# Fitting a minibinder to a LAGLIDADG endonuclease

A surface that mixes hydrocarbon with charge poses a double problem: a binder must cover the nonpolar side chains without leaving nearby polar groups short of partners. The target here, an intron-encoded LAGLIDADG endonuclease from Dikarya (possibly a single domain of it), offered such a surface to a 68-residue minibinder.

Target sequence: MSVMTKSWLIGFTEAEGSFYIVKKGPLRLVHAFEITQKRDKIILEAIALILGIKVTTKKTYMTVVTTNSKSIENIISYYFKTMKGMKALEYRIWARSFNKKASGGFEYMTKIQNLMRNIRSIRLDKNFTKK

Starting binder: MTKRQRAFLARTRKHYELARRLEALFARAERTPLDSPEVSPASREFLAYTREDVAAKKRAWQRVLDAQ

A model of the two together, with the target as the first chain:
Amino acid sequence: MSVMTKSWLIGFTEAEGSFYIVKKGPLRLVHAFEITQKRDKIILEAIALILGIKVTTKKTYMTVVTTNSKSIENIISYYFKTMKGMKALEYRIWARSFNKKASGGFEYMTKIQNLMRNIRSIRLDKNFTKK
Amino acid sequence: MTKRQRAFLARTRKHYELARRLEALFARAERTPLDSPEVSPASREFLAYTREDVAAKKRAWQRVLDAQ
Repeated sequence: MSVMTKSWLIGFTEAEGSFYIVKKGPLRLVHAFEITQKRDKIILEAIALILGIKVTTKKTYMTVVTTNSKSIENIISYYFKTMKGMKALEYRIWARSFNKKASGGFEYMTKIQNLMRNIRSIRLDKNFTKK
Repeated sequence: MTKRQRAFLARTRKHYELARRLEALFARAERTPLDSPEVSPASREFLAYTREDVAAKKRAWQRVLDAQ
């Protein structure tokens, strides 16, 4: 993909994207990636095309979301060495943990989920105070 | 043609088609007034920032495919 299109999507993801861990069963935590918009389907369709995932329409919003392991691998590769802003630490921990989840198991993934929730909370406080 | 060359051309076709589909989305956005409440600042920003880059990449990939 072109340098300018990729640079724009990196910036948009810094503003609107989410790298997180979600529960899919009693002892099953998986990686998730999501970008949500209330009205602008065009931008989400572009993002879905670039990342190879789907737009899902909900009652009051639209989202590009995946927990599919192959899609997550593609997303990890797409953003590798690119996340330098406020979400860089979240991305790095999220991406590294994907490679370690088989050896680390549920207990490890629970620690990663809690760590990422804490980091996100700190980041959101900083963004709020910079208004 | 080698296996590696076939894989390269398949990837090139995928990139070309992605660029073409992005251009179609840009055209849909252009038919919607940019000051409309239905076109977000994010879409307007994306169009302004990426349009020529996507078009240039589509042309470059087309030239690669045409050389076969």

The binder's first helix lay against target Ile42, Glu45, Ala46, Leu49 and Ile50. Its second helix faced the target's N-terminal region, including Ser2, Met4, Thr5 and Trp8, and the loop between the helices passed target Asp40.

All structures and outcomes described here came from computation, and none was checked by experiment. Every mutation was in the binder, and each mutant was made from and compared with the current lead, initially the starting design.

## The helices and their connecting loop

The first mutant combined S43V with E45A. Binder Ser43 had hydrogen-bonded to target Asp40, while binder Glu45 had no lasting contact. The pair was predicted to impair binding and was dropped. No reliable complex emerged, but valine cannot replace a hydroxyl as a partner for a carboxylate, which suggested one cause.

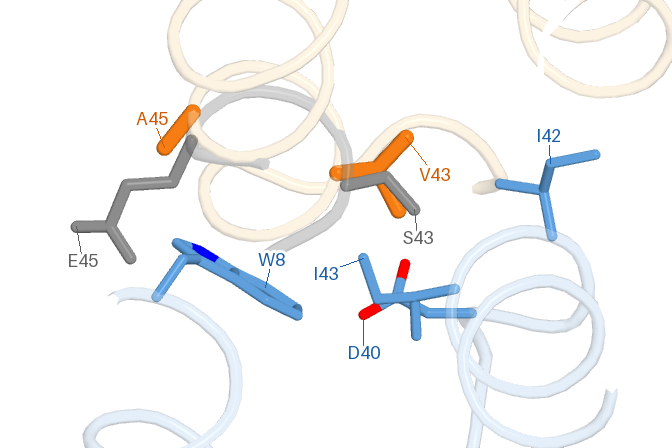
S43V and E45A near target Trp8, Asp40, Ile42 and Ile43, with old side chains gray, new ones orange and target residues blue. Throughout, dashed lines are the polar contacts of just the one model drawn; the text goes by what most predictions agree on, which may be fewer bonds.

Next came L25V and T50L. Binder Leu25 had rested against target Glu45, Ala46 and Leu49, and binder Thr50 against target Thr5. Predicted affinity increased, making this mutant the current lead. Val25 kept Glu45 and Ala46 but released Leu49, which binder Leu22 picked up. Binder Leu50 still met Thr5, and binder Asp53 gained a hydrogen bond to the backbone of target Ser2. Better nonpolar packing may have helped, though neither mutation could be credited alone.

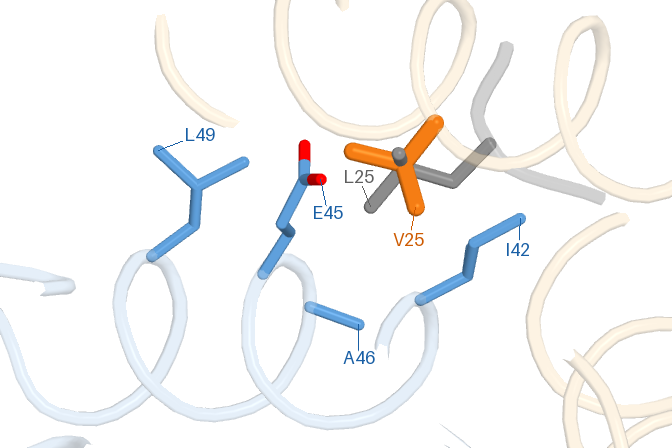
L25V beside target Ile42, Glu45, Ala46 and Leu49.

E38R was paired with V54A. Binder Glu38 had made backbone hydrogen bonds with target Lys41 and Ile42 and leaned on Ile42, while binder Val54 touched target Met1. The mutant was predicted to destabilize the complex severely, and its placement was uncertain. Arginine may have been repelled by Lys41, and alanine offered Met1 less surface.

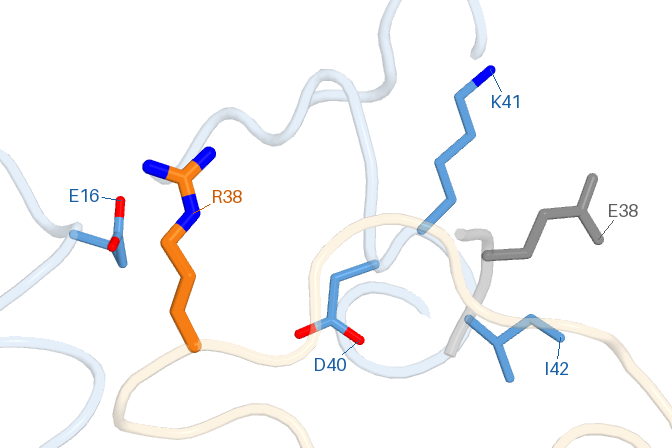
E38R, overlaid on the earlier pose, near target Asp40, Lys41 and Ile42.

L22I and L50V altered binder leucines, the first lying against target Ala46 and Leu49 and the second against target Thr5. Predicted affinity fell sharply, with no dependable structure to inspect. Both replacements branch at the beta carbon, which may have cost reach and helix stability.

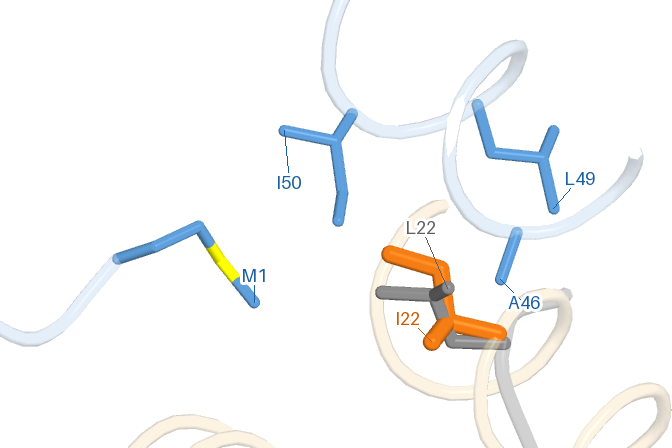
L22I among target Met1, Ala46, Leu49 and Ile50.

E38D shortened the binder's loop residue beside target Lys41 and Ile42, while F46Y added a hydroxyl to the binder ring that contacted target Thr5, Trp8 and Ile43. Predicted binding was essentially unchanged, so the current lead stayed. Asp38 preserved the backbone hydrogen bonds without the packing on Ile42, and Tyr46 retained only Trp8. Keeping an acid and an aromatic ring apparently sufficed.

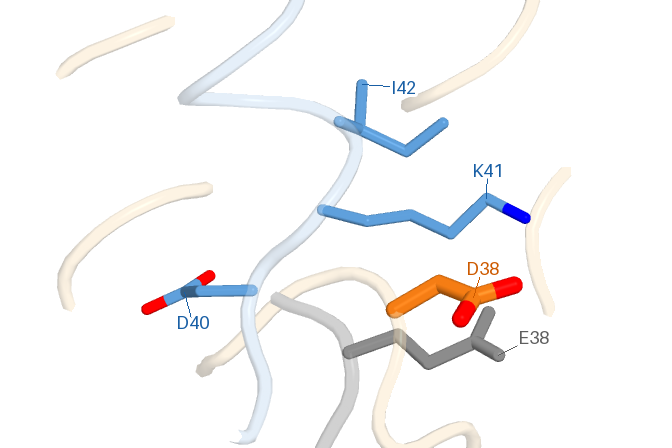
E38D beside target Asp40, Lys41 and Ile42.

## Contacts along the helical faces

In the R28P and F46L mutant, the affected residues were binder Arg28, salt-bridged to target Glu45, and binder Phe46, set against target Thr5, Trp8 and Ile43. Binding was predicted to be greatly impaired, and the binder could not be placed with confidence. Proline removed the charge and probably distorted the helix, while leucine lacked the ring's broad face.

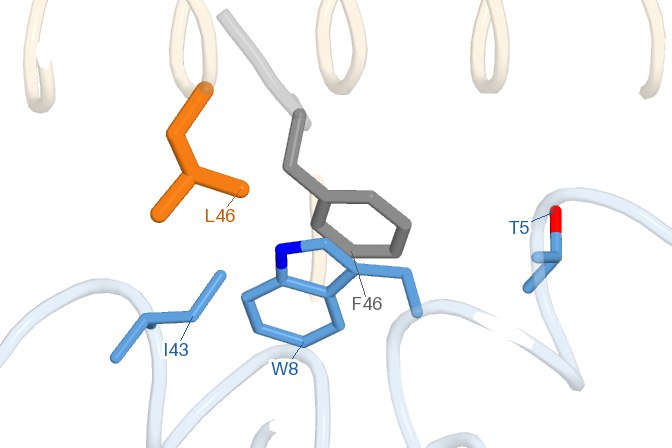
F46L, superimposed on the earlier pose, with target Thr5, Trp8 and Ile43.

S43W and D53T changed hydrogen-bonding residues of the second helix. Binder Ser43 had engaged target Asp40 and touched target Ile43, and binder Asp53 had bonded to target Ser2. A large decrease in affinity was predicted. Without a trustworthy structure, crowding by tryptophan and loss of the carboxylate were both plausible causes.

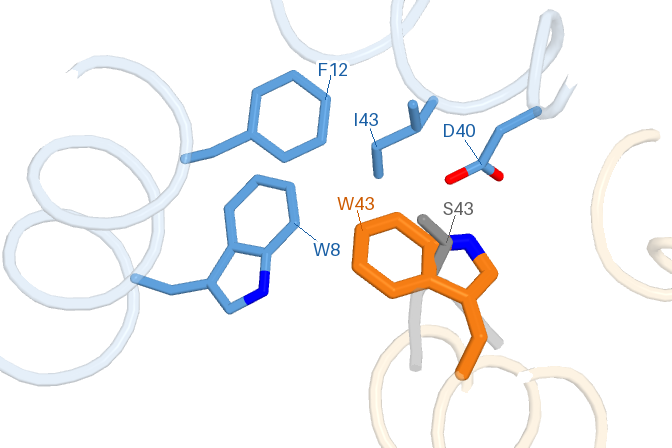
S43W, laid onto the earlier pose, near target Trp8, Phe12, Asp40 and Ile43.

R28F replaced the binder's salt-bridge partner for target Glu45, and Y49F removed the hydroxyl from binder Tyr49, which lay on target Met4. Together they were predicted to destabilize the complex markedly, leaving its geometry unresolved. The lost salt bridge seemed the likelier cause, since the other change was chemically modest.

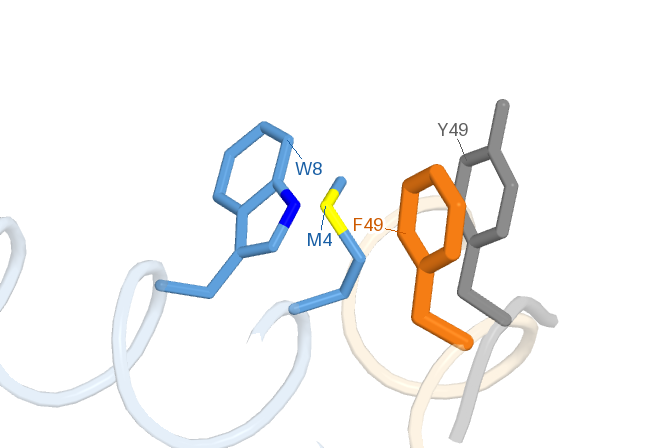
Y49F near target Met4 and Trp8.

The following mutant carried V25I and D53N. Binder Val25 had contacted target Glu45 and Ala46, and binder Asp53 had hydrogen-bonded to target Ser2, including its backbone. Predicted affinity decreased. Ile25 additionally reached target Leu49, but Asn53 only grazed target Ser2 and Met4, and binder Ser43 and Phe46 both left target Ile43. New packing along the first helix apparently did not repay the losses along the second.

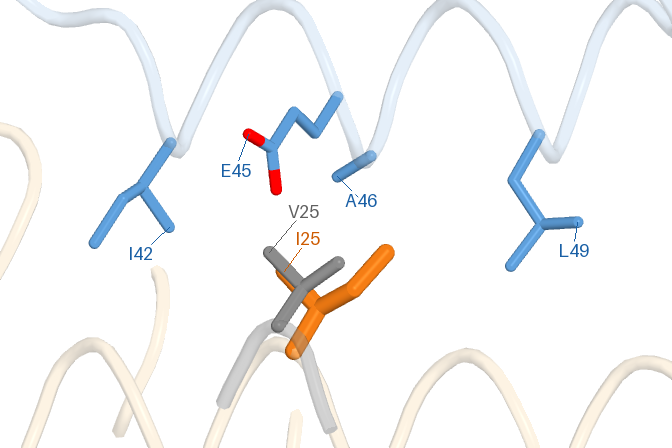
V25I against target Ile42, Glu45, Ala46 and Leu49.

L22Y and V25K lay on neighboring turns, where binder Leu22 covered target Ala46 and Leu49 and binder Val25 covered target Glu45 and Ala46. They were predicted to impair binding heavily, and no credible arrangement was found. Although lysine might in principle pair with Glu45, a charge and a bulky ring may have fitted poorly over this largely aliphatic patch.

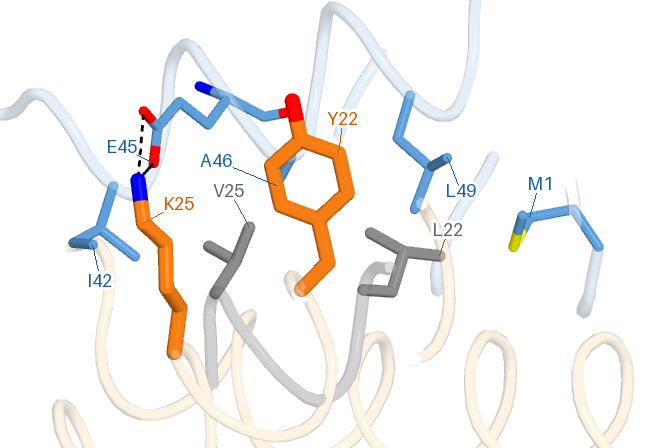
V25K and L22Y facing target Met1, Glu45, Ala46 and Leu49.

## The loop and its flanking side chains

L22V shortened the binder side chain on target Ala46 and Leu49. Its companion, P37Y, replaced a binder proline that rested on target Arg39 and shared a backbone hydrogen bond with target Asp40. Predicted affinity dropped steeply, and the docking was doubtful. Valine may have fallen short of its partners, or the loop may have needed proline's rigidity.

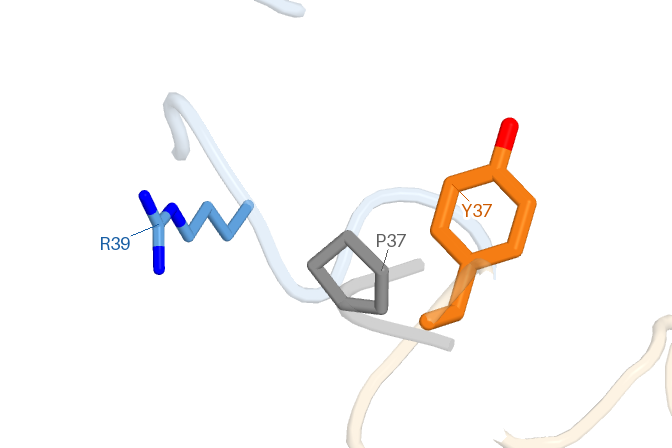
P37Y, overlaid on the earlier pose, beside target Arg39.

Another mutant joined E38F to L47H. Binder Glu38 had run alongside target Lys41 and Ile42, and binder Leu47 had touched target Ile43. The complex was predicted to be much less stable and had no well-defined structure. Phenylalanine removed an acid from a lysine's vicinity, while histidine put a polar ring against hydrocarbon, and either could have been costly.

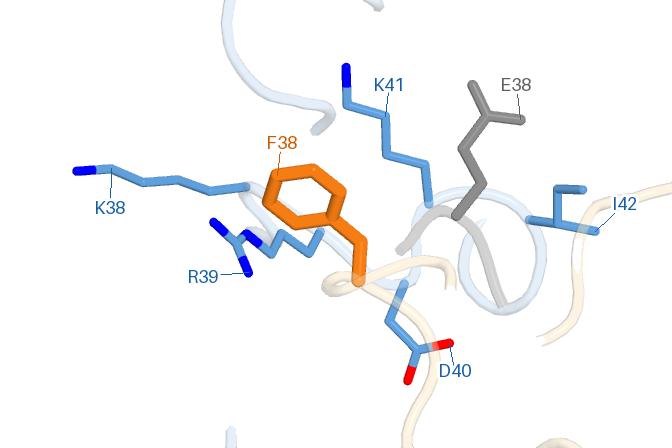
E38F, placed on the earlier pose, near target Arg39, Asp40, Lys41 and Ile42.

L22K and V54A changed the binder's contacts with target Ala46 and Leu49 and with target Met1, respectively. The prediction was for far weaker binding, again without a secure placement. A charge on a nonpolar patch was a likely liability, although V54A had also appeared in an earlier unfavorable pair.

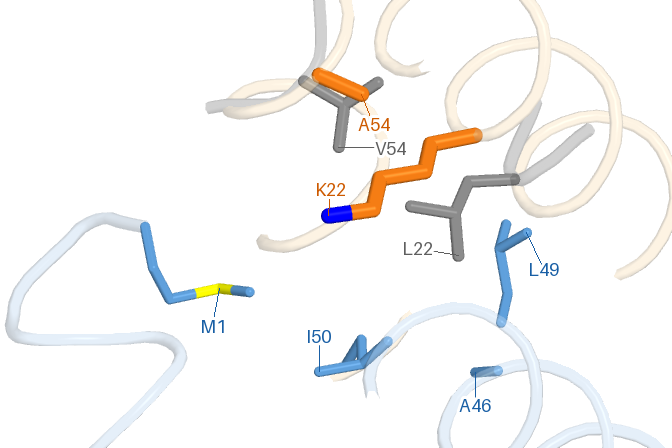
L22K and V54A with target Met1, Ala46, Leu49 and Ile50.

## Around target Met4, Trp8 and Asp40

L34K changed a binder loop residue with no persistent target contact, and Y49R replaced the binder ring on target Met4. This pair was predicted to improve binding and became the current lead. Lys34 made no steady contact either, and binder Arg49 merely brushed Met4. The contacts did not explain the gain.

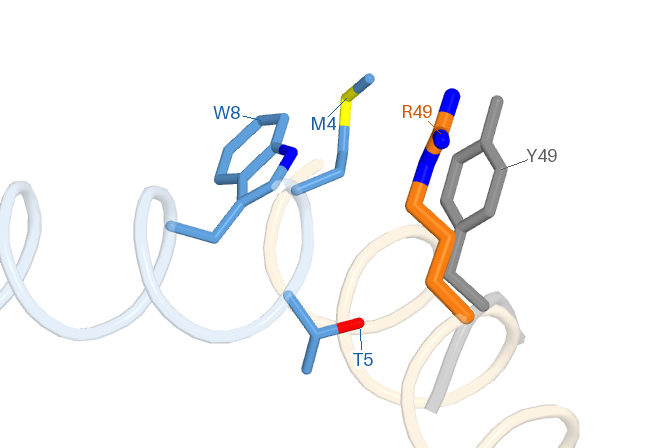
Y49R near target Met4, Thr5 and Trp8.

E38D then returned with A42S. Binder Glu38 had adjoined target Lys41 and Ile42, whereas binder Ala42 had no regular partner. The mutations were predicted to stabilize the complex, and both were carried forward. Asp38 kept the backbone hydrogen bonds and the packing on Ile42, and Ser42 formed a hydrogen bond to target Trp8. That new bond was an attractive explanation, since E38D had brought no gain alongside F46Y, but A42S was never tried alone.

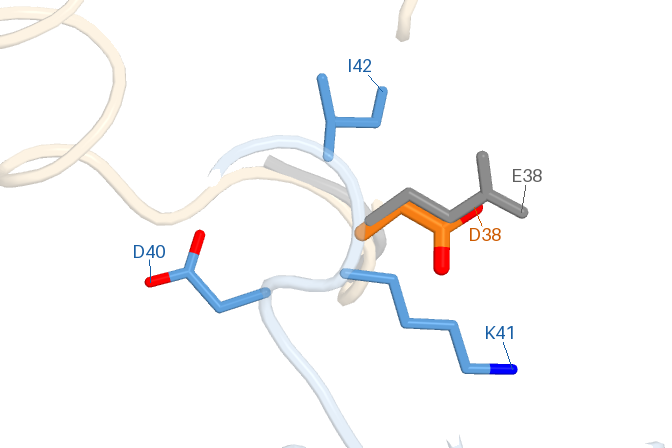
E38D with target Asp40, Lys41 and Ile42.

S40D was combined with F46L. Binder Ser40 had hydrogen-bonded to target Asp40 through both backbone and side chain, and binder Phe46 had spanned target Thr5, Trp8 and Ile43. Predicted affinity decreased greatly. The new aspartate kept the backbone bond but brought its charge close to the target's own, and binder Leu46 held only Trp8. Repulsion probably contributed. Tyrosine at position 46 had been tolerated with just that same contact, so any cost of leucine may have reflected the missing ring.

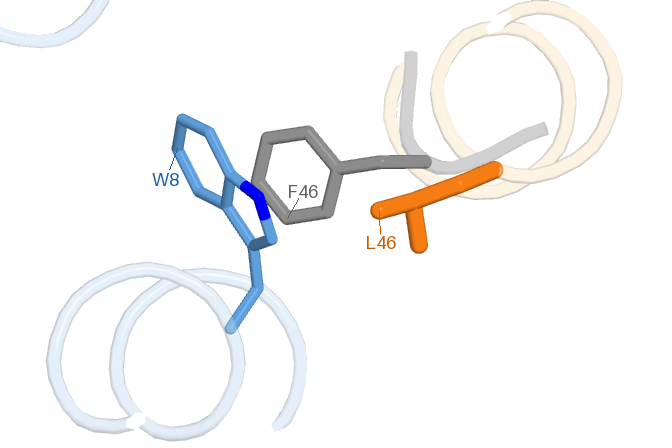
F46L beside target Trp8, with the old binder laid onto the new pose.

V39D and S43I altered binder Val39, which lay on target Ile42, and binder Ser43, which met target Asp40 and Ile43. Severe impairment of binding was predicted, and the model gave no convincing complex. The mutations put a charge against hydrocarbon and hydrocarbon against a charge, so both were plausible culprits.

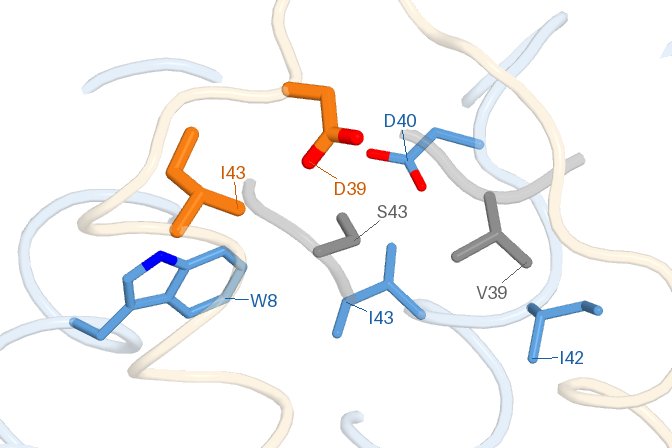
S43I and V39D, superimposed on the earlier pose, near target Trp8, Asp40, Ile42 and Ile43.

L18V and R49K concerned binder Leu18, against target Leu49, and binder Arg49, which by then rested on target Met4. An increase in affinity was predicted, and the mutant became the current lead. Val18 and Lys49 kept the same partners, so the contacts left the improvement unexplained.

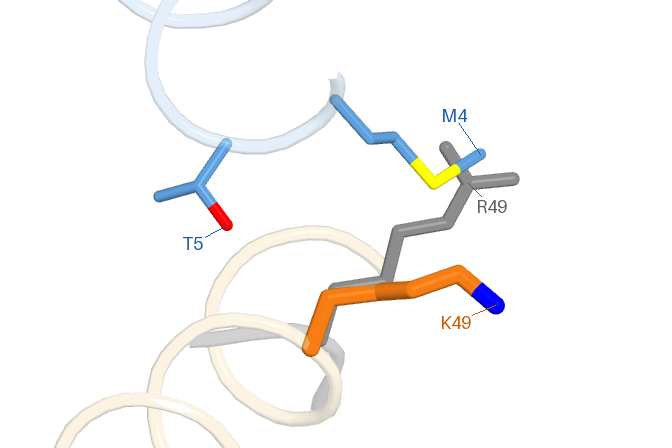
R49K beside target Met4 and Thr5.

## The assembled interface

That last mutant was the best overall. Relative to the start it carried L18V, L25V, L34K, E38D, A42S, Y49K and T50L. It was predicted to bind far better, with a confidently modelled interface.

Final binder: MTKRQRAFLARTRKHYEVARRLEAVFARAERTPKDSPDVSPSSREFLAKLREDVAAKKRAWQRVLDAQ

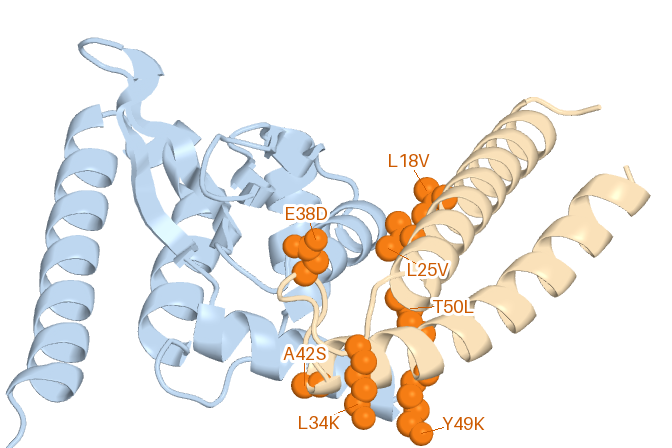
The final complex, with the target pale blue, the binder pale orange and side chains that differ from the start as orange spheres.

Because mutations came in pairs, the preferences at individual positions remained inferences. Along the first helix, the predictions favored aliphatic cover for target Ala46 and Leu49 and the adjoining surface, with leucine at binder position 22 and valine sufficient at 18 and 25. Binder Arg28 supplied the countercharge for target Glu45.

In the loop, they favored Pro37 and an acidic residue at 38, whose backbones paired with target residues 40 to 42, and nonpolar Val39 on target Ile42. Target Asp40 was best served by small hydroxyl side chains at binder positions 40 and 43.

Along the second helix, they favored serine at 42 and an aromatic ring at 46 for target Trp8, leucines at 47 and 50 for target Ile43 and Thr5, and aspartate at 53 for target Ser2. Position 49 accepted a long basic side chain beside target Met4.

The changes to avoid, on these predictions, were an acid facing target Asp40, a nonpolar replacement for binder Ser43, arginine or phenylalanine at 38, charges on the aliphatic patches, and loss of binder Leu22, Arg28, Asp53, Val54 or the ring at 46.